# Editing a minibinder against a CheY-like receiver domain

The target is a CheY chemotaxis protein or CheY-like receiver domain from Hymenobacteraceae: MKTFIIDDDPISLFLTEQTLRVEGFSEDICCFMEAEAALNHITSDIRNNPPDVFFLDVNMPYMNGWEFLDALRPYAGQLTECRIYILTSSLDISDHEKVKEYPFVHRLFHKPISNEDVQVILSEKRSEAN

The starting binder has 83 residues: GRQKLVEVEDVSGKKRKVPFKGFEEIDEGMSREELLEKREEIRKYIDYLAKALENTKSPKLARIYRQLLRIAQKRLDKVEAAL

The two are predicted to dock like this:
């Protein structure tokens, strides 16, 4: 399962990766600390190698997570099977309200992502396979 | 300042070097305002890691959180001593 983690905080990025590995989520994990670098990487080969899952922090400098999602809109045809998860560290409800503008986002999680959060994702994928 | 890498044993038992914001070298020319901002940033990481430690059922992740908490607390002590 080709998985991307996009988060400008190296500790948060490391912890998300480690949680996914502990739960056996994926062995194919690509990590980016900059949204634009992730966007360029993903879109350069998206037709042949579309991502399966994004874990996306919204609070990033230069290109934030919402701008990253907006930049992916032209590639929607290659992302129909892709699951997008938003990660937030904010207790502010503004991210919860803004995510409603992006109906293709599957869930919002508070950082740090938990073992239980990852199990919810795995459970959802098993249900869809049926 | 210069970004400092911290050494952490990952869930597979391998040592990783991870950048840790707020761990830049304390410069003797650093203002009180800069030190206060650094203290607040480190406190946020401590709160973040402490909550993660309380909520995890994974012994492997708990070991990571404890390592990072120890490192962050040690750094907070240095920043506070410089204030």
């Amino acid at each position: 399962m080709k998985t991307f983690i996009i988060d400008d905080d190296p500790i948060s990025l490391f912890l998300t990766e480690q949680t996914l590995r502990v739960e056996g989520f994926s062995e194919d994990i690509c990590c980016f600390m900059e949204a634009e670098a992730a966007l360029n990487h993903i879109t350069s080969d998206i037709r042949n190698n579309p991502p399966d899952v994004f874990f996306l922090d919204v609070n990033m400098p230069y290109m934030n997570g919402w701008e990253f999602l907006d930049a992916l809109r032209p590639y929607a045809g290659q992302l129909t099977e892709c699951r997008i998860y938003i990660l937030t560290s904010s207790l502010d409800i503004s991210d919860h309200e803004k995510v409603k503008e992006y109906p293709f986002v599957h869930r919002l999680f508070h950082k740090p992502i938990s073992n239980e959060d990852v199990q919810v994702i795995l459970s959802e994928k098993r249900s869809e396979a049926n | 300042g210069r970004q400092k890498l911290v050494e952490v044993e990952d869930v597979s038992g391998k040592k990783r070097k991870v950048p840790f914001k707020g761990f830049e070298e304390i410069d003797e020319g650093m203002s009180r305002e800069e030190l206060l901002e650094k203290r607040e940033e480190i406190r946020k990481y401590i709160d973040y890691l402490a909550k993660a430690l309380e909520n995890t059922k994974s012994p492997k992740l708990a070991r990571i959180y404890r390592q990072l908490l120890r490192i962050a607390q040690k750094r907070l002590d240095k920043v506070e001593a410089a204030l």

The site centered on a target helix carrying Pro10, Ile11, Phe14, Leu15, Glu17, Gln18 and Val22, flanked by the acidic Asp8–Asp9 loop and the Lys111–Asn115 stretch. The binder covered it with two strands, two helices and their loops. All structures and binding effects here were computed, and none was measured.

## Design 1: F20Y, A52L, K57V

This design ranked worse than the start. Binder Tyr20 still lay against target Ile11, Leu52 only grazed the target, and Val57 made no stable contact. Elsewhere, binder Arg16 and Val18 lost their packing on target Phe14, and Arg16 came near the like-charged target Arg21, which may explain the decline.

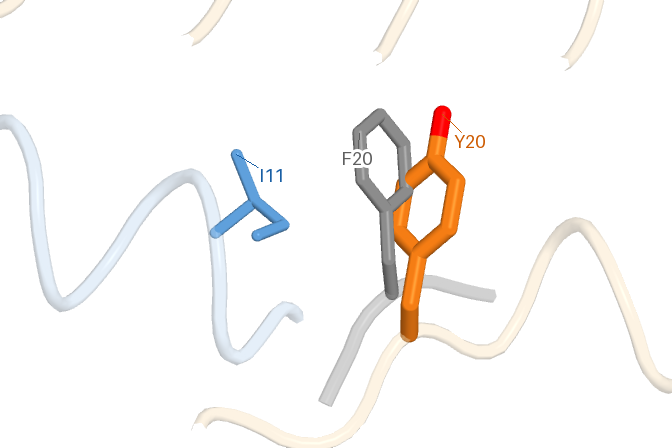
F20Y beside target Ile11, with the old side chain gray, the new one orange and target residues blue. Dashes in these pictures mark polar contacts in a single prediction; the text goes by what most predictions agree on, which may be fewer bonds.

## Design 2: D10S, R16N, P19I

Computed binding went down sharply. Binder Ser10 and Asn16 still touched target Phe14, and Ile19 took over the contact with target Pro10. The visible loss was the salt bridge to target Glu17, which short, neutral asparagine cannot make, though Arg16 was not changed alone.

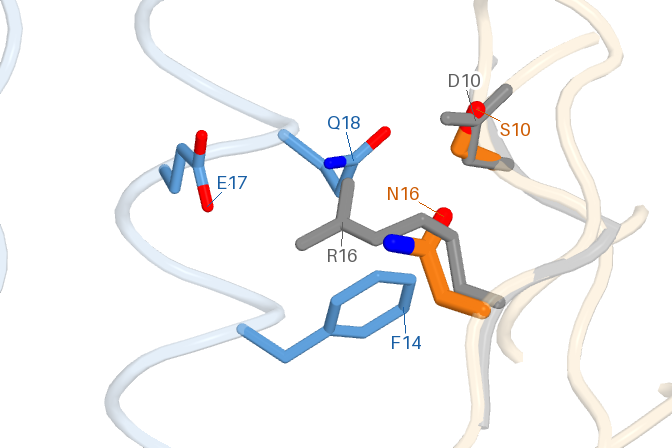
R16N and D10S with target Phe14, Glu17 and Gln18.

## Design 3: R16D, L61A, L68N

The predicted effect was strongly negative, and no reliable binding pose emerged. Binder Leu61 had covered target Gln18, Thr19 and Val22, while Leu68 had covered Ile11 and Leu15. Shrinking one and making the other polar probably weakened that packing, and an aspartate at 16 could repel target Glu17.

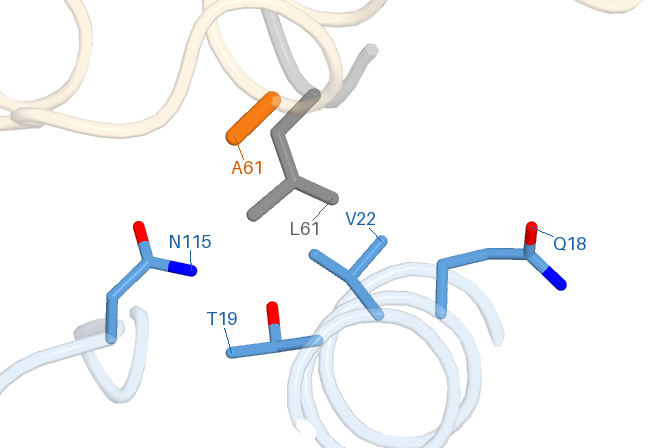
L61A laid onto the earlier pose, with target Gln18, Thr19, Val22 and Asn115.

## Design 4: V8A, K57E, S58T

These edits ranked far worse. Binder Thr58 gained a hydrogen bond to target Asn115, but Glu57 made no lasting contact, Ala8 fell short of target Phe14, and Leu68 left target Ile11. The lost hydrophobic contacts may have outweighed the new bond.

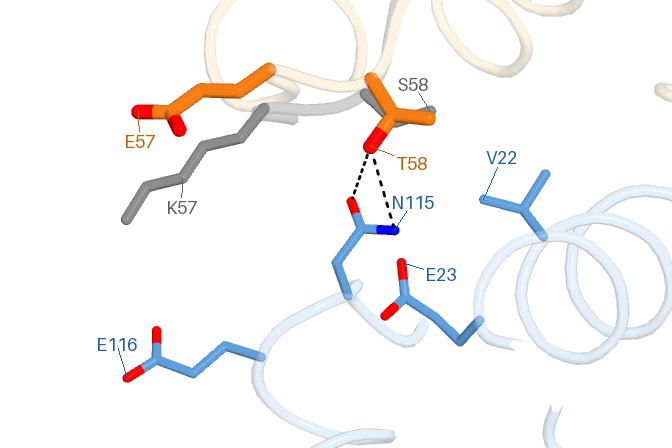
S58T and K57E near target Val22, Glu23, Asn115 and Glu116.

## Design 5: P19A, A52L, I64E

Computed binding fell a long way, and the binder shifted. Its Ala19 only brushed target Pro10 and Met33. Leu52 now reached target Phe14, but binder Arg16, Val18 and the new Glu64 were all off that ring. A carboxylate is probably a poor substitute for isoleucine against an aromatic face.

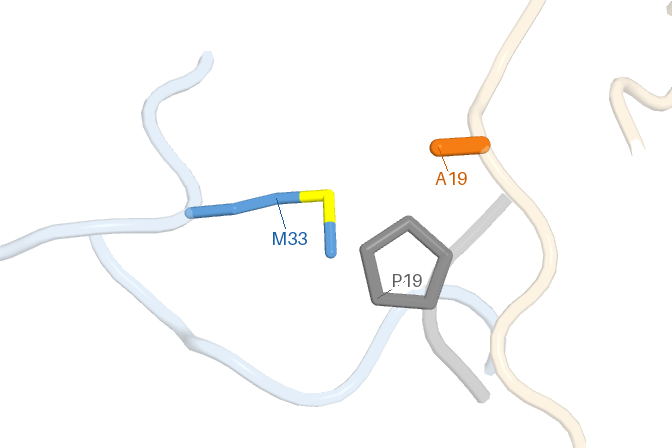
P19A near target Met33, with the old binder laid onto the new pose.

## Design 6: R16I, K60L, L68R

This design ranked far below the current lead and could not be placed with confidence. Binder Lys60 had hardly touched the target, so the other edits were likelier causes: isoleucine cannot pair with target Glu17, and arginine brought charge to a position facing target Ile11 and Leu15.

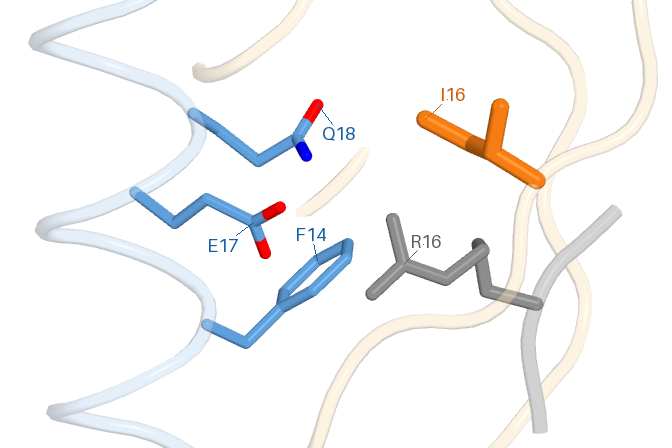
R16I laid onto the earlier pose, with target Phe14, Glu17 and Gln18.

## Design 7: F20M, L49F, I64V

The predicted effect was about neutral. Binder Met20 kept the contact with target Ile11, and Phe49 packed against Ile11 and Leu15, where leucine had only skimmed Leu15. However, the smaller Val64 gave up packing on target Phe14 and Gln18, and binder Tyr45 stopped packing on target Asp9. Gains and losses may have cancelled, and the start remained the current lead.

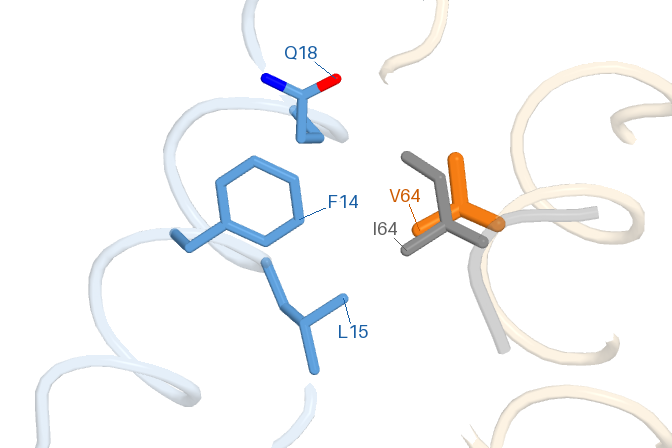
I64V with target Phe14, Leu15 and Gln18.

## Design 8: R16Y, Y48H, K60Q

Computed binding dropped steeply, leaving no trustworthy pose. Binder Tyr48 had spanned target Leu15, Lys111 and Pro112, a surface that the smaller, more polar histidine might cover poorly. Tyrosine at 16 also removed the positive partner of target Glu17.

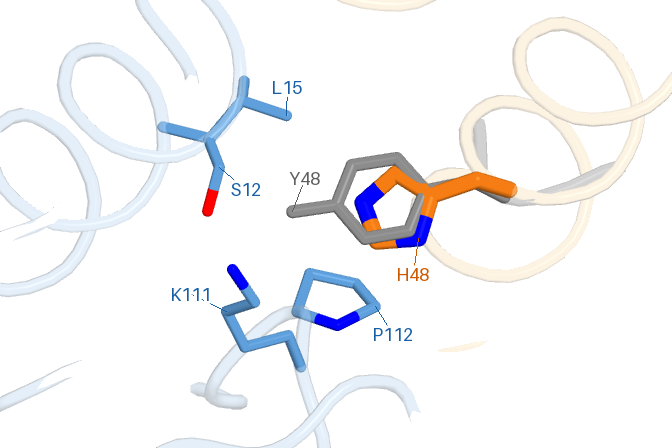
Y48H laid onto the earlier pose, with target Ser12, Leu15, Lys111 and Pro112.

## Design 9: D10H, F20W, L61I

The design ranked far worse, and its pose was uncertain. The original binder residues had touched target Phe14, Ile11 and the Gln18–Val22 patch, respectively. Bulkier side chains at 10 and 20, or isoleucine's different branching at 61, could have spoiled the fit, but there were no dependable contacts to settle it.

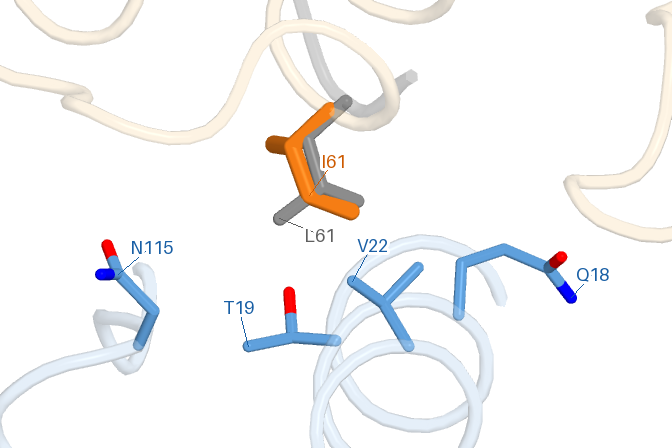
L61I with target Gln18, Thr19, Val22 and Asn115.

## Design 10: V11W, Y48Q, T56L, Y65V

The predicted effect was negative and large. Binder Trp11 kept the backbone hydrogen bond to target Gln18, but its packing moved from Gln18 to Arg21 while holding Val22. Gln48 lost steady contact, Val65 scarcely reached target Leu15, and Leu56 lacked threonine's hydroxyl for bonding to target Asn115. Removing both tyrosines probably left Leu15 poorly covered.

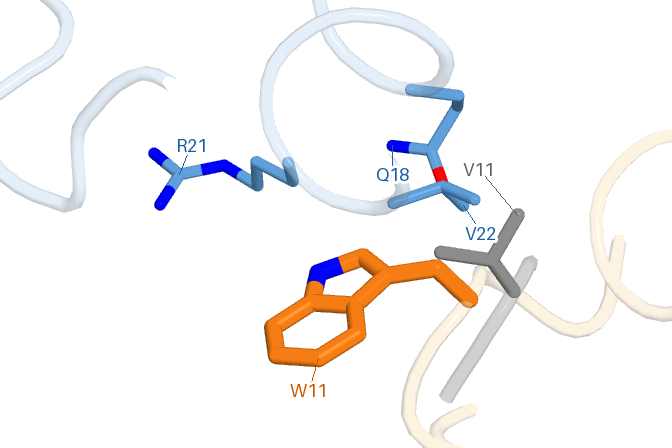
V11W with target Gln18, Arg21 and Val22.

## Design 11: V18T, K21R, K57M, S58I

Computed binding went down. Binder Arg21 kept the salt bridge to target Asp8, added a hydrogen bond to its backbone and packed against Asp8 and Asp9. Ile58 settled on target Val22 and Asn115. Against those gains, the more polar Thr18 lost its packing on target Pro10 and Phe14, Met57 held no contact, and binder Thr56 lost its bond to Asn115.

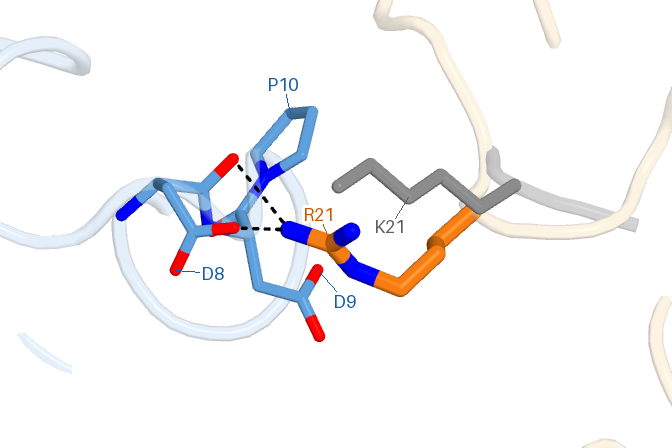
K21R with target Asp8, Asp9 and Pro10.

## Design 12: K21L, K60L, L61Y, L68M

This set ranked much worse, and the pose moved. Binder Leu21 could not form the salt bridge to target Asp8. Tyr61 reached target Glu23 and kept Val22 but left Gln18 and Thr19, while Met68 traded target Leu15 for Phe14. Binder Val18 and Phe20 also lost their packing, suggesting that the strand side had been pulled out of place.

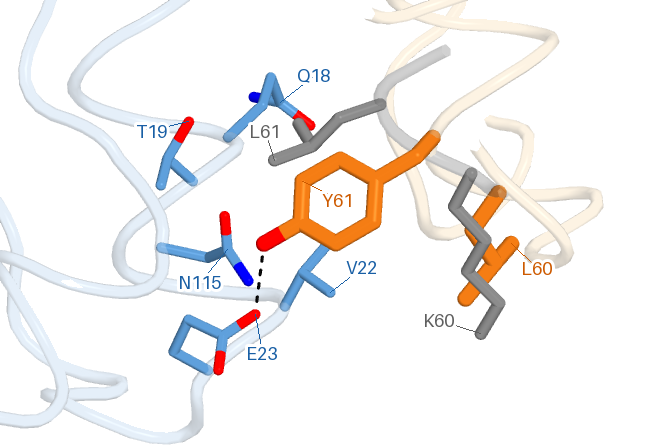
L61Y and K60L with target Gln18, Thr19, Val22, Glu23 and Asn115.

## Design 13: K60R, L61E, Y65F

A large drop in computed binding followed. Binder Arg60 and Phe65 made much the same contacts as their predecessors. Glu61 hydrogen-bonded to target Thr19 and Asn115 but left Gln18, and binder Ile64 came off target Phe14. The new bonds may not have repaid the cost of putting a charge against target Val22.

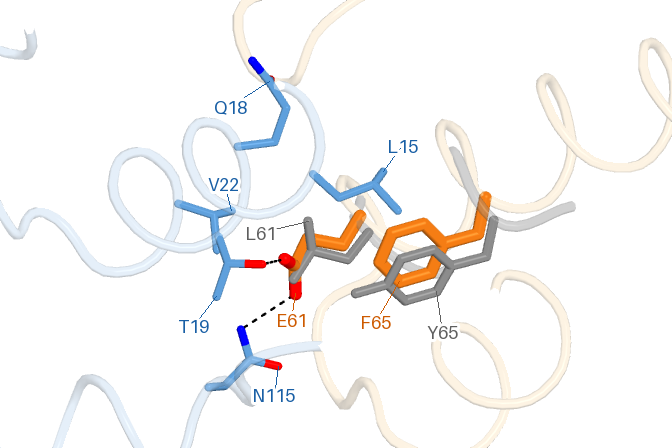
L61E and Y65F with target Leu15, Gln18, Thr19, Val22 and Asn115.

## Design 14: V18I, K21R, A52G

This design ranked better and became the current lead, carrying all three edits forward. Binder Ile18 packed on target Ile11 and Phe14, where valine had touched Pro10 and Phe14. Arg21 again combined the salt bridge and backbone bond to target Asp8 with packing on Asp9, while Gly52 stayed marginal. Compared with design 11, this suggested that arginine could pay off when position 18 stayed hydrophobic, though other edits differed too.

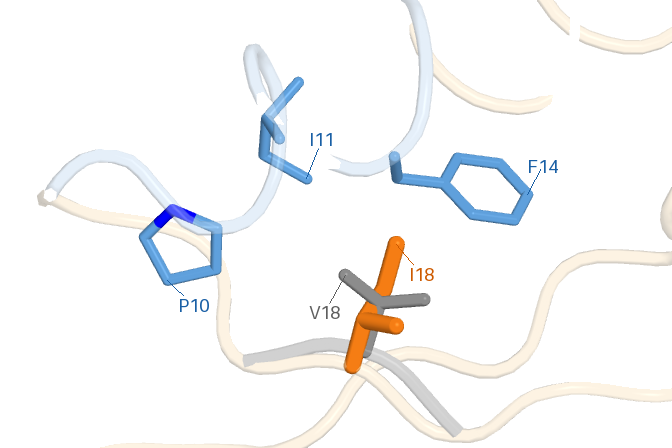
V18I with target Pro10, Ile11 and Phe14.

## Design 15: D10I, R21K, Y48M, Y65F

Against the new lead, the predicted effect was negative. Binder Ile10 added packing on target Gln18, but Lys21 retained only the salt bridge to target Asp8. Met48 kept target Pro112 while losing Leu15, Lys111 and tyrosine's hydrogen bond to Ser12, and Phe65 lost Pro112. The broader reach of arginine and tyrosine seemed to matter.

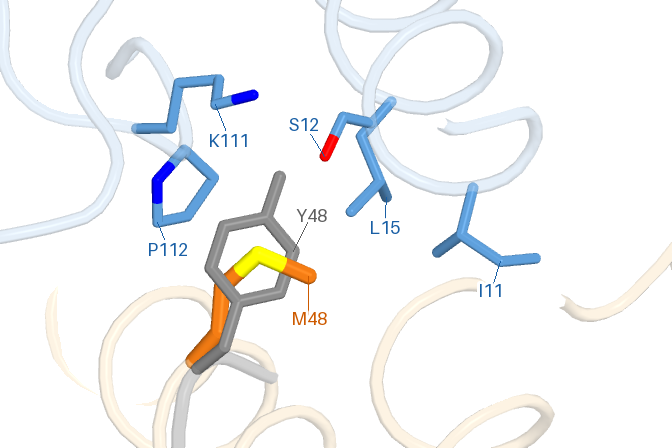
Y48M with target Ile11, Ser12, Leu15, Lys111 and Pro112.

## Design 16: K4L, F20M, L49F, K57T

Computed binding went up, and all four edits were kept. As in design 7, binder Met20 held target Ile11 and Phe49 packed on Ile11 and Leu15, this time with Ile64 intact. Thr57 formed backbone and side-chain hydrogen bonds with target Asn115, which lysine had merely brushed. Binder Lys51 gained target Pro112, Leu68 lost target Ile11, and position 4 remained out of contact. Phe49 and Thr57 were plausible contributors, but neither was tested alone.

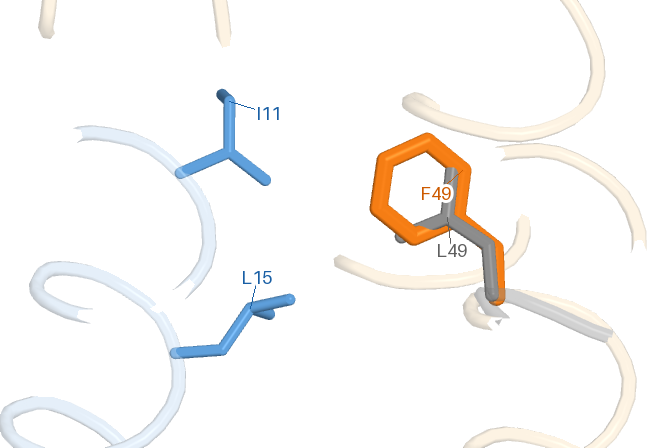
L49F with target Ile11 and Leu15.

## The final design

Design 16 was the best overall and ranked far better than the start, with a confidently predicted interface. It carried K4L, V18I, F20M, K21R, L49F, A52G and K57T.

Its sequence: GRQLLVEVEDVSGKKRKIPMRGFEEIDEGMSREELLEKREEIRKYIDYFAKGLENTTSPKLARIYRQLLRIAQKRLDKVEAAL

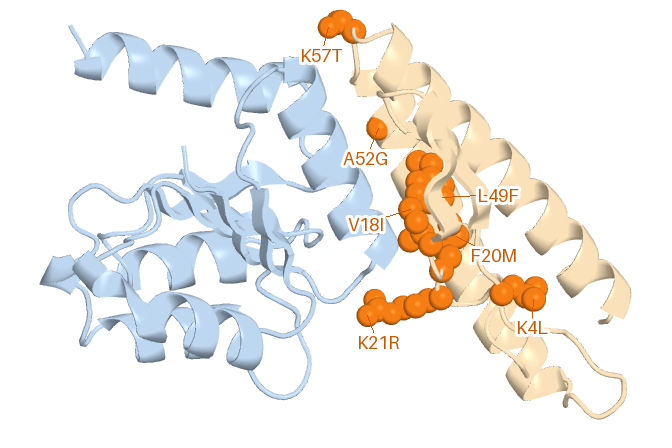
The final complex, with the target pale blue, the binder pale orange and side chains that differ from the start as orange spheres.

## What this target wants

Every design combined several edits, so these preferences are inferences. The predictions favor hydrophobic cover over target Ile11, Phe14 and Leu15, supplied by binder Val8, Ile18, Met20 or Phe20, Phe49, Ile64, Tyr65 and Leu68. They also favor binder Leu61 against target Gln18, Thr19 and Val22, and Tyr48 between target Ser12, Leu15 and Pro112.

Around that core, they favor matched polar partners: binder Arg16 for target Glu17, Arg21 and Tyr45 for the Asp8–Asp9 loop, and threonines at 56 and 57 for Asn115. Binder Val11 also holds target Gln18 through a backbone hydrogen bond.

The predictions argue against shrinking the core side chains or putting charge at binder positions 61, 64 or 68. Every design that replaced Arg16, Tyr48 or Leu61 ranked worse, and a new hydrogen bond did not rescue designs that lost packing on target Phe14.